Substitutions in a minibinder against a Winogradskyella LytTR-type protein

A tyrosine, set beside a proline in a surface loop, marked the site at which a 93-residue minibinder was modelled against an HTH LytTR-type domain-containing protein from unclassified Winogradskyella. All structures, and the effect of every sequence change, were inferred by computation rather than measured.

Target sequence, possibly a single domain: MVLNKKITHKFKNTITLKGDNKLDVLKILPEDLVCISSADNYIEVNYLIQDKLHKKLLRNTLKGIQNELPYLLKVHRSHLINPSHFKEWNGSSSIILTEIKVPVSKNYKAALLEVI

Starting binder: PSLLVRAVLESRVEGVEVLRAKELNSPNAAFIRLRIRVNGRRYIVKAFLDRYDGELLTVPPEGKVREEDLEEVERKFVRFVEKIKEAIKRAEQ

Predicted structure:
């Protein structure tokens, strides 16, 4: 009988992600952030509420977010991930995170491999 | 090594061994891999640390732990994080 459990302790420090106006604010626990994707002048933040995946659009950049939250890893020119959500590889060029699949570009693969 | 990585490597808690401490995208972020000993068993625990807004943000540890050992593994991990915070504070004085 194998009795293995994930560590579930949560620290109560929140992070704040902001867009251009005062109503564009997302305040979450860092472990609830799954990944962030960019398109045009917006980022799409993929995060969990009660273990369900949600999305929020903010006017911001991946570079700006990573500068504020350097625990996030860039895995593609258009994607940052929370590496604690890594589940498995999906072939050689994408990964499965919590409820979402994200491409990984060749140049970013080595840094990801060091922490999974 | 960054101040954060040095703080990790200098921190001491009984039954906690640092297997790896690696600076991430900034001197303010690190990945750590620990071996935590509880009740004669050894567990591998990974975590991400980030010095955020004057605090040490800790992205929760991930590791497979027997249910009977979970509370003590978590207690040792939390104590280790507190030692890191203390080491950072001393170095900044």
């Amino acid at each position: 009988m194998v009795l293995n459990k994930k560590i579930t302790h949560k620290f109560k420090n929140t992070i704040t992600l902001k867009g251009d106006n005062k109503l564009d604010v997302l305040k979450i626990l860092p472990e609830d952030l799954v990944c962030i994707s960019s398109a045009d002048n917006y980022i799409e933040v993929n995060y969990l509420i009660q273990d369900k995946l949600h999305k929020k659009l903010l006017r911001n950049t991946l570079k700006g977010i990573q500068n504020e939250l350097p625990y996030l890893l860039k895995v593609h020119r258009s994607h940052l991930i929370n590496p604690s959500h890594f589940k498995e590889w999906n072939g050689s060029s994408s990964i499965i995170l919590t409820e979402i699949k994200v491409p990984v570009s060749k140049n970013y693969k080595a840094a990801l491999l060091e922490v999974i | 090594p960054s101040l954060l990585v040095r703080a990790v490597l200098e921190s001491r808690v009984e039954g906690v061994e640092v297997l790896r401490a690696k600076e991430l995208n900034s001197p303010n972020a690190a990945f750590i891999r620990l071996r935590i000993r509880v009740n004669g068993r050894r567990y591998i625990v990974k975590a991400f640390l980030d010095r955020y807004d004057g605090e040490l943000l800790t992205v929760p540890p991930e590791g497979k732990v027997r249910e009977e050992d979970l509370e003590e593994v978590e207690r040792k991990f939390v104590r280790f994080v507190e030692k890191i915070k203390e080491a950072i504070k001393r170095a900044e004085q």

In the starting model, the binder's sheet covered that tyrosine, target Tyr71, along with target Pro70 and Ile15, while its second helix lay against target Ile7 and Phe11. Each mutant was made from, and compared with, the incumbent, meaning the best design up to that point. All substitutions were in the binder.

Val65, in the fifth strand, grazed target Leu3 and was changed to Ala. Put simply, this binder was predicted to stick far less tightly. Ala65 brushed target Asn4, the pose shifted, and binder Asp50 lost its hydrogen bond to the backbone of target Tyr71. Valine favors strands and may have helped hold the sheet in position.

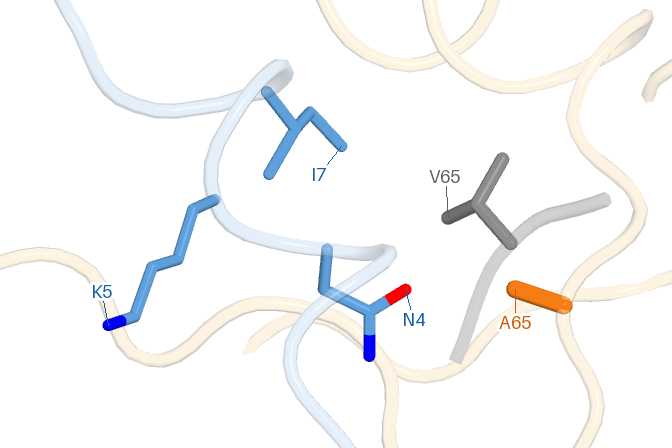
Val65 to Ala, with the old side chain in gray, the new one in orange, and target Asn4, Lys5 and Ile7 in blue. Only one of the repeated predictions is pictured each time, with dashes for its possible hydrogen bonds; the discussion ignores those that don't recur across predictions.

Glu74 to Asp shortened a second-helix side chain that rested on target Ile7 and hydrogen-bonded to the backbone of target Thr8 and His9. The consequence was worse predicted binding. Asp74 kept the Ile7 contact but lost the hydrogen bonds, probably for want of reach.

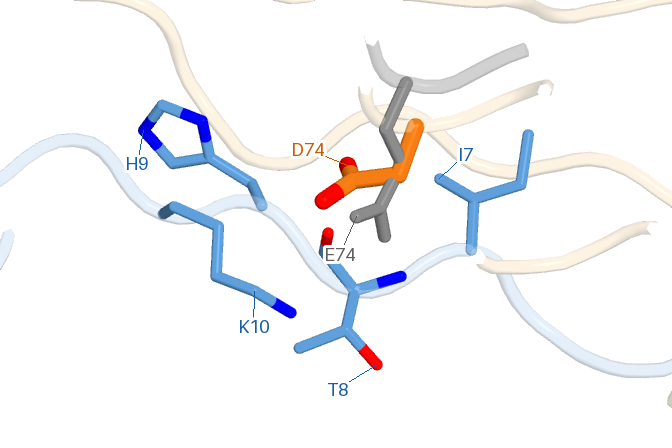
Glu74 to Asp, beside target Ile7, Thr8, His9 and Lys10.

Glu62 to Ala and Arg66 to Pro altered a loop residue grazing target Ser84 and a fifth-strand residue grazing target Leu3. The mutant's computed affinity, set against the incumbent's, came out about even, and it was not retained. Ala62 settled against target Asn4, while Pro66 made no lasting contact, so small gains and losses may have cancelled.

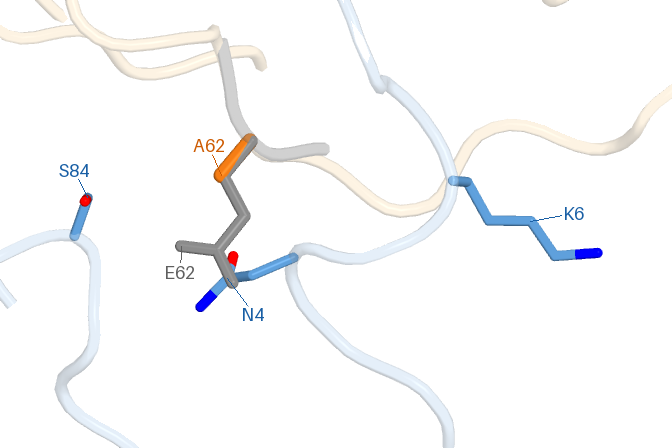
Glu62 to Ala, with target Asn4, Lys6 and Ser84.

Tyr52 to Phe was combined with Glu74 to Ala. Tyr52, in the third strand, lay against target Ile15 and Leu69 and hydrogen-bonded to the backbone of target Thr16; Glu74 held the target loop from Ile7 to His9. In short, the pair made the modelled binder stick far less tightly. The pose moved, Phe52 only brushed target Glu68, and Ala74 kept just Ile7. Removing side chains that bonded to the target backbone was a likely cause, though their shares could not be separated.

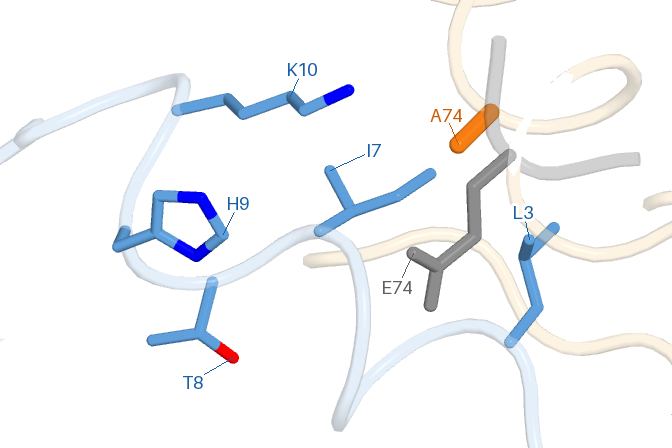
Glu74 to Ala, with target Leu3 and Ile7 through Lys10.

Phe48 to Ile replaced a third-strand ring lying on target Pro83, Ser84 and Val115, and Glu67 to Gln changed a second-helix residue that skimmed target Leu3. With these substitutions, predicted binding worsened greatly. Ile48 met target Tyr71 and Pro83 but gave up Ser84 and Val115, and Gln67 grazed target Leu3 and Lys5. Elsewhere, binder Leu57 left target Ile15 and binder Val81 left target Phe11. Isoleucine may have been too small to span the ring's patch.

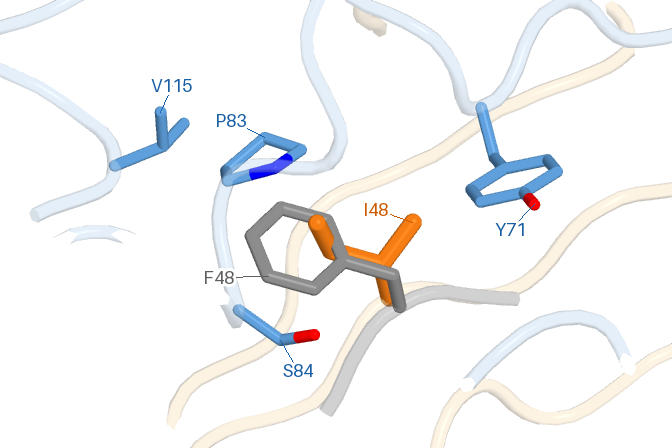
Phe48 to Ile, among target Tyr71, Pro83, Ser84 and Val115.

Leu24 to Pro changed a loop residue lightly touching target Pro70, Tyr71, Leu73 and Val115, while Pro60 to Leu changed a fourth-strand residue resting on target Glu31. Predicted affinity came out far behind the incumbent's. The binder could not be placed reliably, leaving no contacts to interpret. Adding one proline and removing another may have disturbed the backbone.

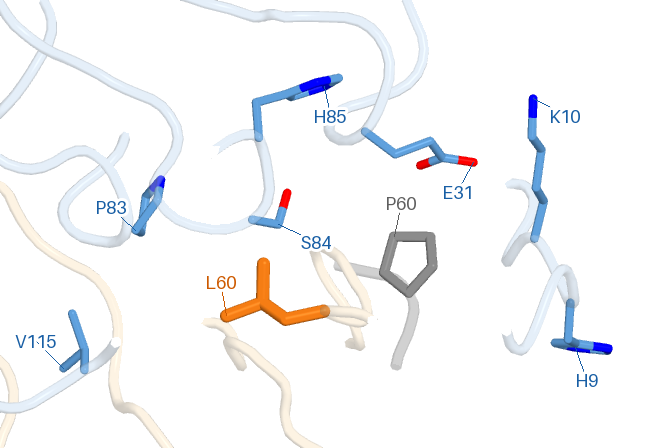
Pro60 to Leu, laid onto the earlier design's pose, with target residues including Glu31, Pro83 and Ser84.

Phe31 to Trp enlarged a second-strand ring on target Val115, and Glu74 to Arg reversed the charge beside target Ile7, Thr8 and His9. Put simply, this mutant was expected to stick far less tightly. No dependable pose emerged. Arginine cannot accept hydrogen bonds as glutamate does, but the bulkier ring could also have been responsible.

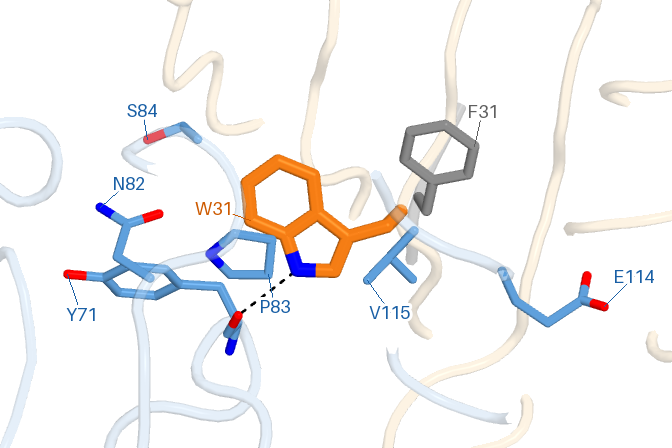
Phe31 to Trp, with target residues including Tyr71, Pro83 and Val115.

Phe31 to Tyr, at the same contact with target Val115, was paired with Arg66 to Phe, at the fringe of target Leu3. The computed consequence was much worse binding. The binder's placement was again uncertain, so contacts could not show whether the added hydroxyl or the new ring was at fault.

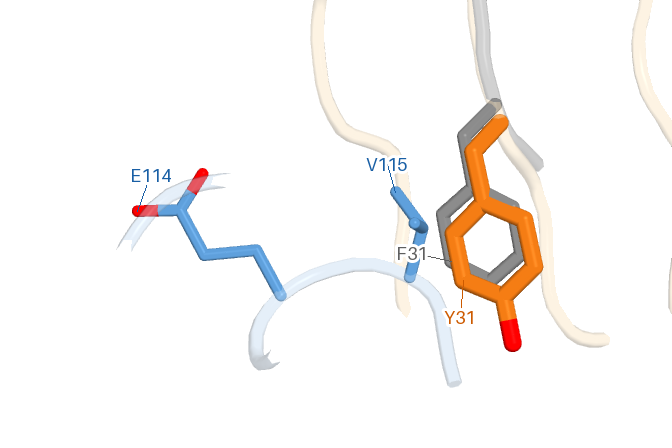
Phe31 to Tyr, beside target Glu114 and Val115.

Asp50 to Glu lengthened a third-strand residue that lay against target Pro70 and Tyr71 and hydrogen-bonded to the latter's backbone. In modelled affinity, the mutant came out behind the incumbent. Glu50 touched target Leu69 and Pro70, and binder Lys46 gained a hydrogen bond to the backbone of target Val115. Losing hold of Tyr71 while keeping a charge on a largely nonpolar patch was the likely cost.

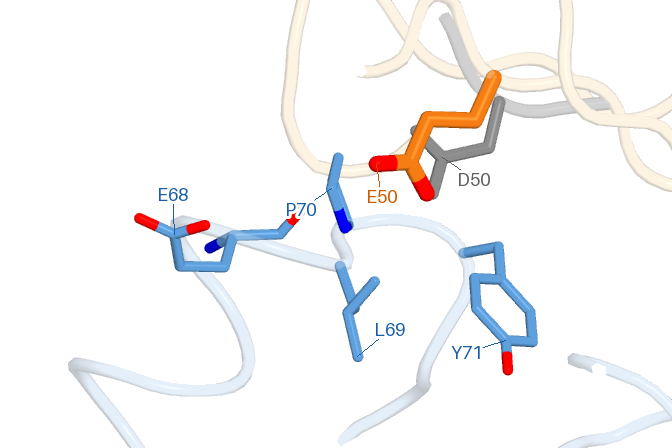
Asp50 to Glu, with target Glu68, Leu69, Pro70 and Tyr71.

Asn28 to Phe and Pro61 to Ala changed loop residues, the former grazing target Pro70 and the latter resting on target Ile7. Together they made the binder stick far less tightly in the prediction. The model offered no trustworthy arrangement of the complex, and the loss went unexplained.

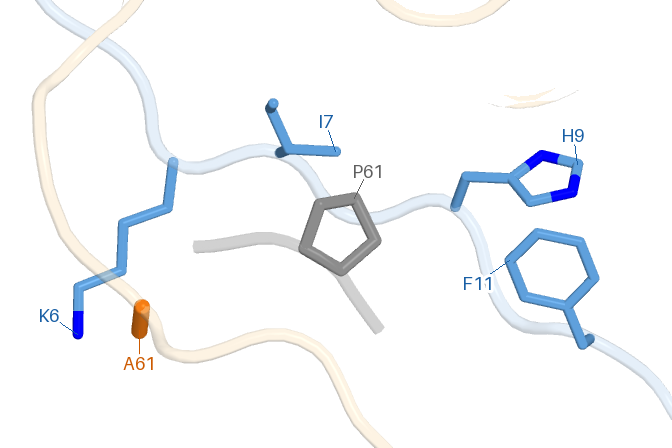
Pro61 to Ala, laid onto the earlier design's pose, with target Lys6, Ile7, His9 and Phe11.

Leu57 to Met altered a fourth-strand residue nestled among target Asn13, Ile15, Pro30 and Tyr71, and Val65 to Thr altered the light contact with target Leu3. For this pair, predicted binding worsened sharply. In a shifted pose, Met57 met target Tyr71, Asn82 and Ser84, Thr65 brushed target Met1, and binder Asp50 lost its hydrogen bond. Leucine may have fitted better, but Val65 to Ala alone had produced some of the same changes.

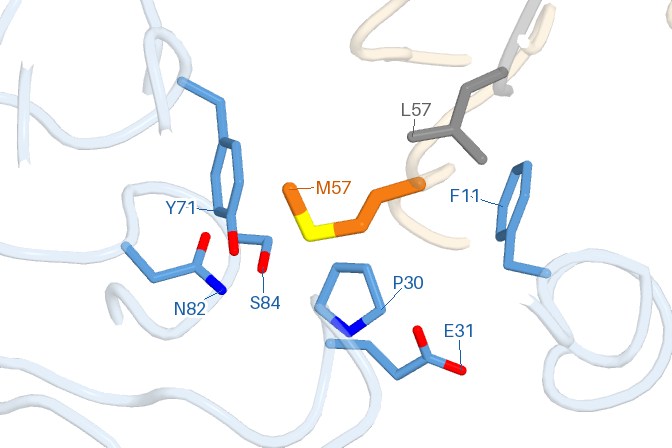
Leu57 to Met, with the old binder laid onto the new pose, near target Pro30, Tyr71, Asn82 and Ser84.

Gly63 to Val and Arg66 to Leu replaced fifth-strand residues that grazed target Lys5 and Leu3, respectively. Predicted affinity came out far ahead, and this mutant became the incumbent. Val63 formed a backbone-to-backbone hydrogen bond with target Lys5 and leaned on target Ile7, while Leu66 covered target Val2. Binder Asp50, Glu62 and Phe77 gained contacts with target Leu69, Lys6 and Ile7, respectively. Exchanging flexible glycine for a strand-favoring residue plausibly helped the sheet pair with the target's N-terminal strand, although neither substitution was tested alone.

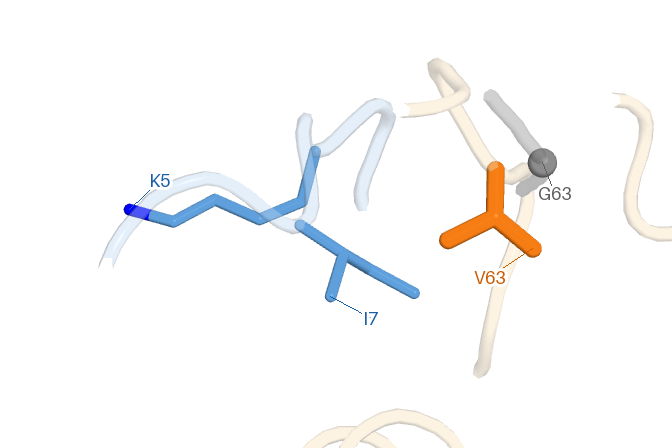
Gly63 to Val, beside target Lys5 and Ile7.

Lys85 to Arg changed a second-helix residue with no persistent target contact. Put simply, the binder was predicted to stick much as before, and the incumbent stayed. Arg85 also lay clear of the target, where a swap preserving charge presumably mattered little.

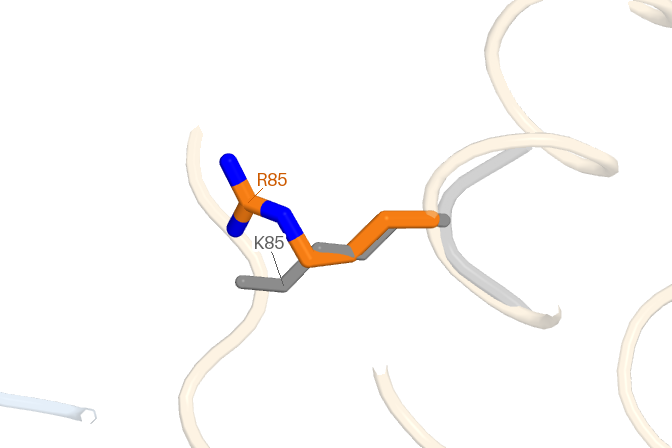
Lys85 to Arg, with no target residue near enough to be drawn.

Lys64 to His changed a fifth-strand residue lying against target Val2. As a consequence, modelled binding worsened greatly. No reliable pose was available to explain why, though histidine may have been a poor substitute for lysine's long aliphatic stem along the paired strands.

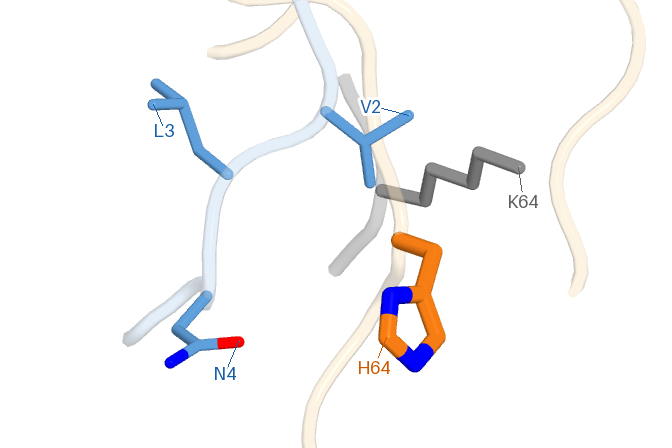
Lys64 to His, with target Val2, Leu3 and Asn4.

Phe31 to Ile and Glu62 to Leu changed the ring on target Val115 and the loop residue now touching target Asn4 and Lys6. Against the incumbent, computed affinity fell far behind. Ile31 kept Val115, Leu62 met target Lys5 and Lys6, and binder Lys46 bonded to the Val115 backbone. However, binder Asn25 lost its hydrogen bonds to the backbone of target Pro70 and Leu72, and binder Lys22 no longer packed against target Glu114. These indirect losses may have outweighed the gains.

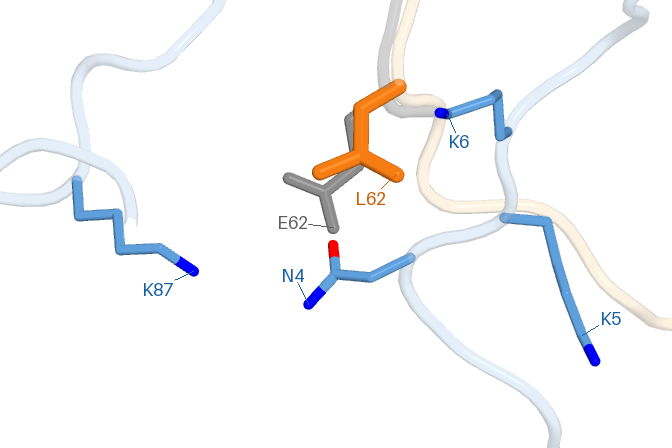
Glu62 to Leu, with target Asn4, Lys5, Lys6 and Lys87.

Lys46 to Phe replaced a third-strand residue that just reached target Ile116. In plain terms, the binder was expected to stick less tightly. Phe46 found no stable partner. So small a change in contacts explained little, though lysine's charge may have suited the target's nearby C terminus.

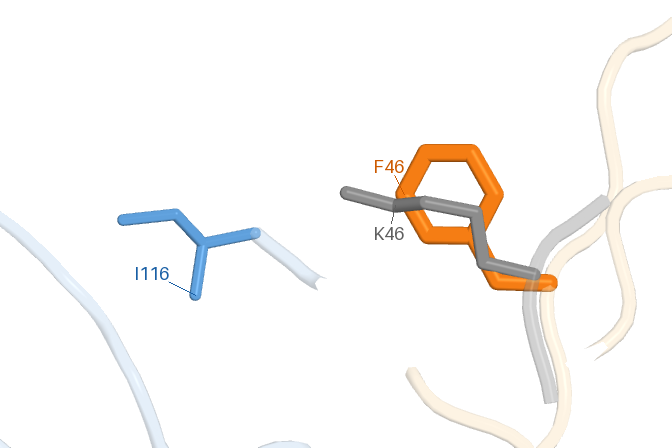
Lys46 to Phe, near target Ile116.

Asp50 to Phe replaced the acid that now touched target Leu69, Pro70 and Tyr71 and still bonded to the Tyr71 backbone. Here predicted binding improved, and the substitution was carried forward. Phe50 gave up the hydrogen bond but lay among target Ile15, Pro30, Pro70 and Tyr71. Binder Leu24 closed onto Tyr71, while binder Leu57 left Ile15. Unlike glutamate, the ring apparently repaid the lost bond by burying nonpolar surface.

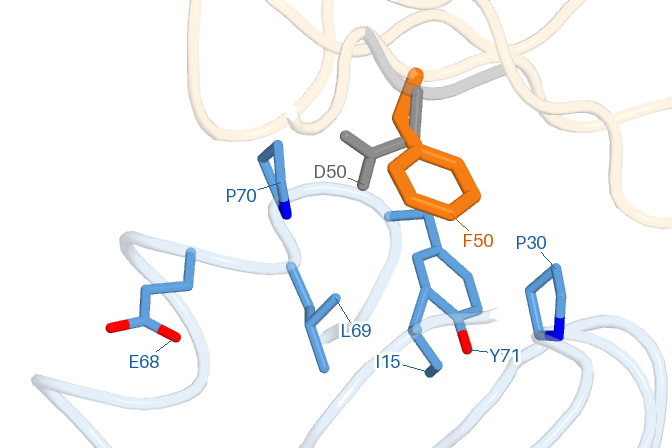
Asp50 to Phe, with target residues including Ile15, Pro30, Pro70 and Tyr71.

Thr58 to Ala changed a fourth-strand residue grazing target Phe11, Pro30 and Glu31, and Pro61 to Gly changed a loop residue with both packing and a backbone hydrogen bond to target Ile7. Predicted affinity came out ahead of the incumbent's, and both were kept. Ala58 settled on Phe11, whereas Gly61 only skimmed target Lys5, Lys6, Ile7 and Ser84. Binder Glu62 gained a salt bridge to target Lys87, and binder Val78 reached target Lys10. A smaller side chain and a freer loop may together have allowed a closer fit.

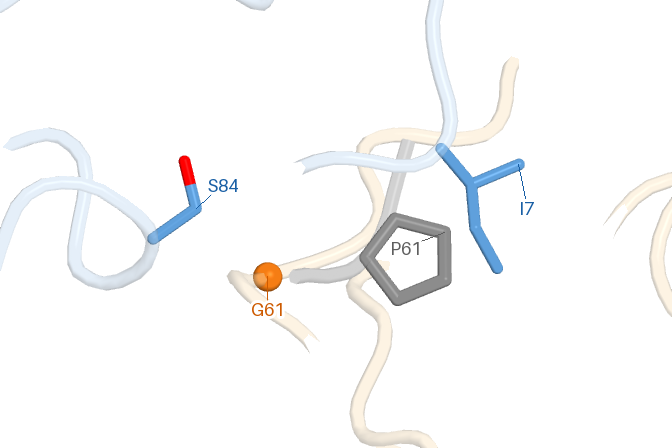
Pro61 to Gly, with target Ile7 and Ser84.

The best design overall carried Asp50 to Phe, Thr58 to Ala, Pro61 to Gly, Gly63 to Val and Arg66 to Leu. It had a confidently modelled interface and was predicted to bind far better than the starting binder.

Final binder: PSLLVRAVLESRVEGVEVLRAKELNSPNAAFIRLRIRVNGRRYIVKAFLFRYDGELLAVPGEVKVLEEDLEEVERKFVRFVEKIKEAIKRAEQ

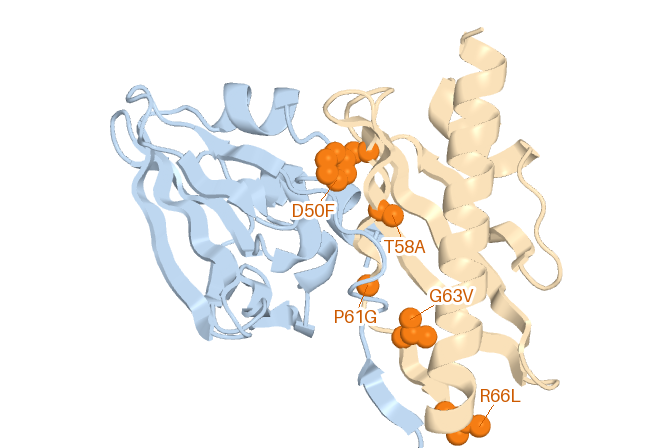
The final complex, with the target in pale blue, the binder in pale orange, and side chains differing from the start as orange spheres.

The predictions favored a binder that paired with the target's N-terminal strand. In the final model, the backbones of binder Val63, Val65 and Glu67 bonded to those of target Lys5, Leu3 and Met1, while binder Lys64 and Leu66 covered target Val2. They also favored nonpolar side chains across the sheet: Phe50 on the patch around target Tyr71, Phe48 and Phe31 at target Val115, and Leu57 at target Pro30. Small residues at binder positions 58 and 61 were favored as a pair, with Ala58 joining Phe77, Val78 and Val81 around target Phe11. Polar support came from binder Tyr52 at the backbone of target Thr16, and from salt bridges joining binder Lys22 and Glu62 to target Glu114 and Lys87. Glutamate was preferred at binder position 74 when tested, although its hydrogen bonds were absent from the final model.

The clearest changes to avoid, each predicted to weaken binding on its own, were alanine at binder position 65, histidine at 64, aspartate at 74, glutamate at 50 and phenylalanine at 46. Replacements of binder Phe31, Phe48, Tyr52 and Leu57 fared poorly too, but were tried only alongside other substitutions, so the case for keeping each was less certain.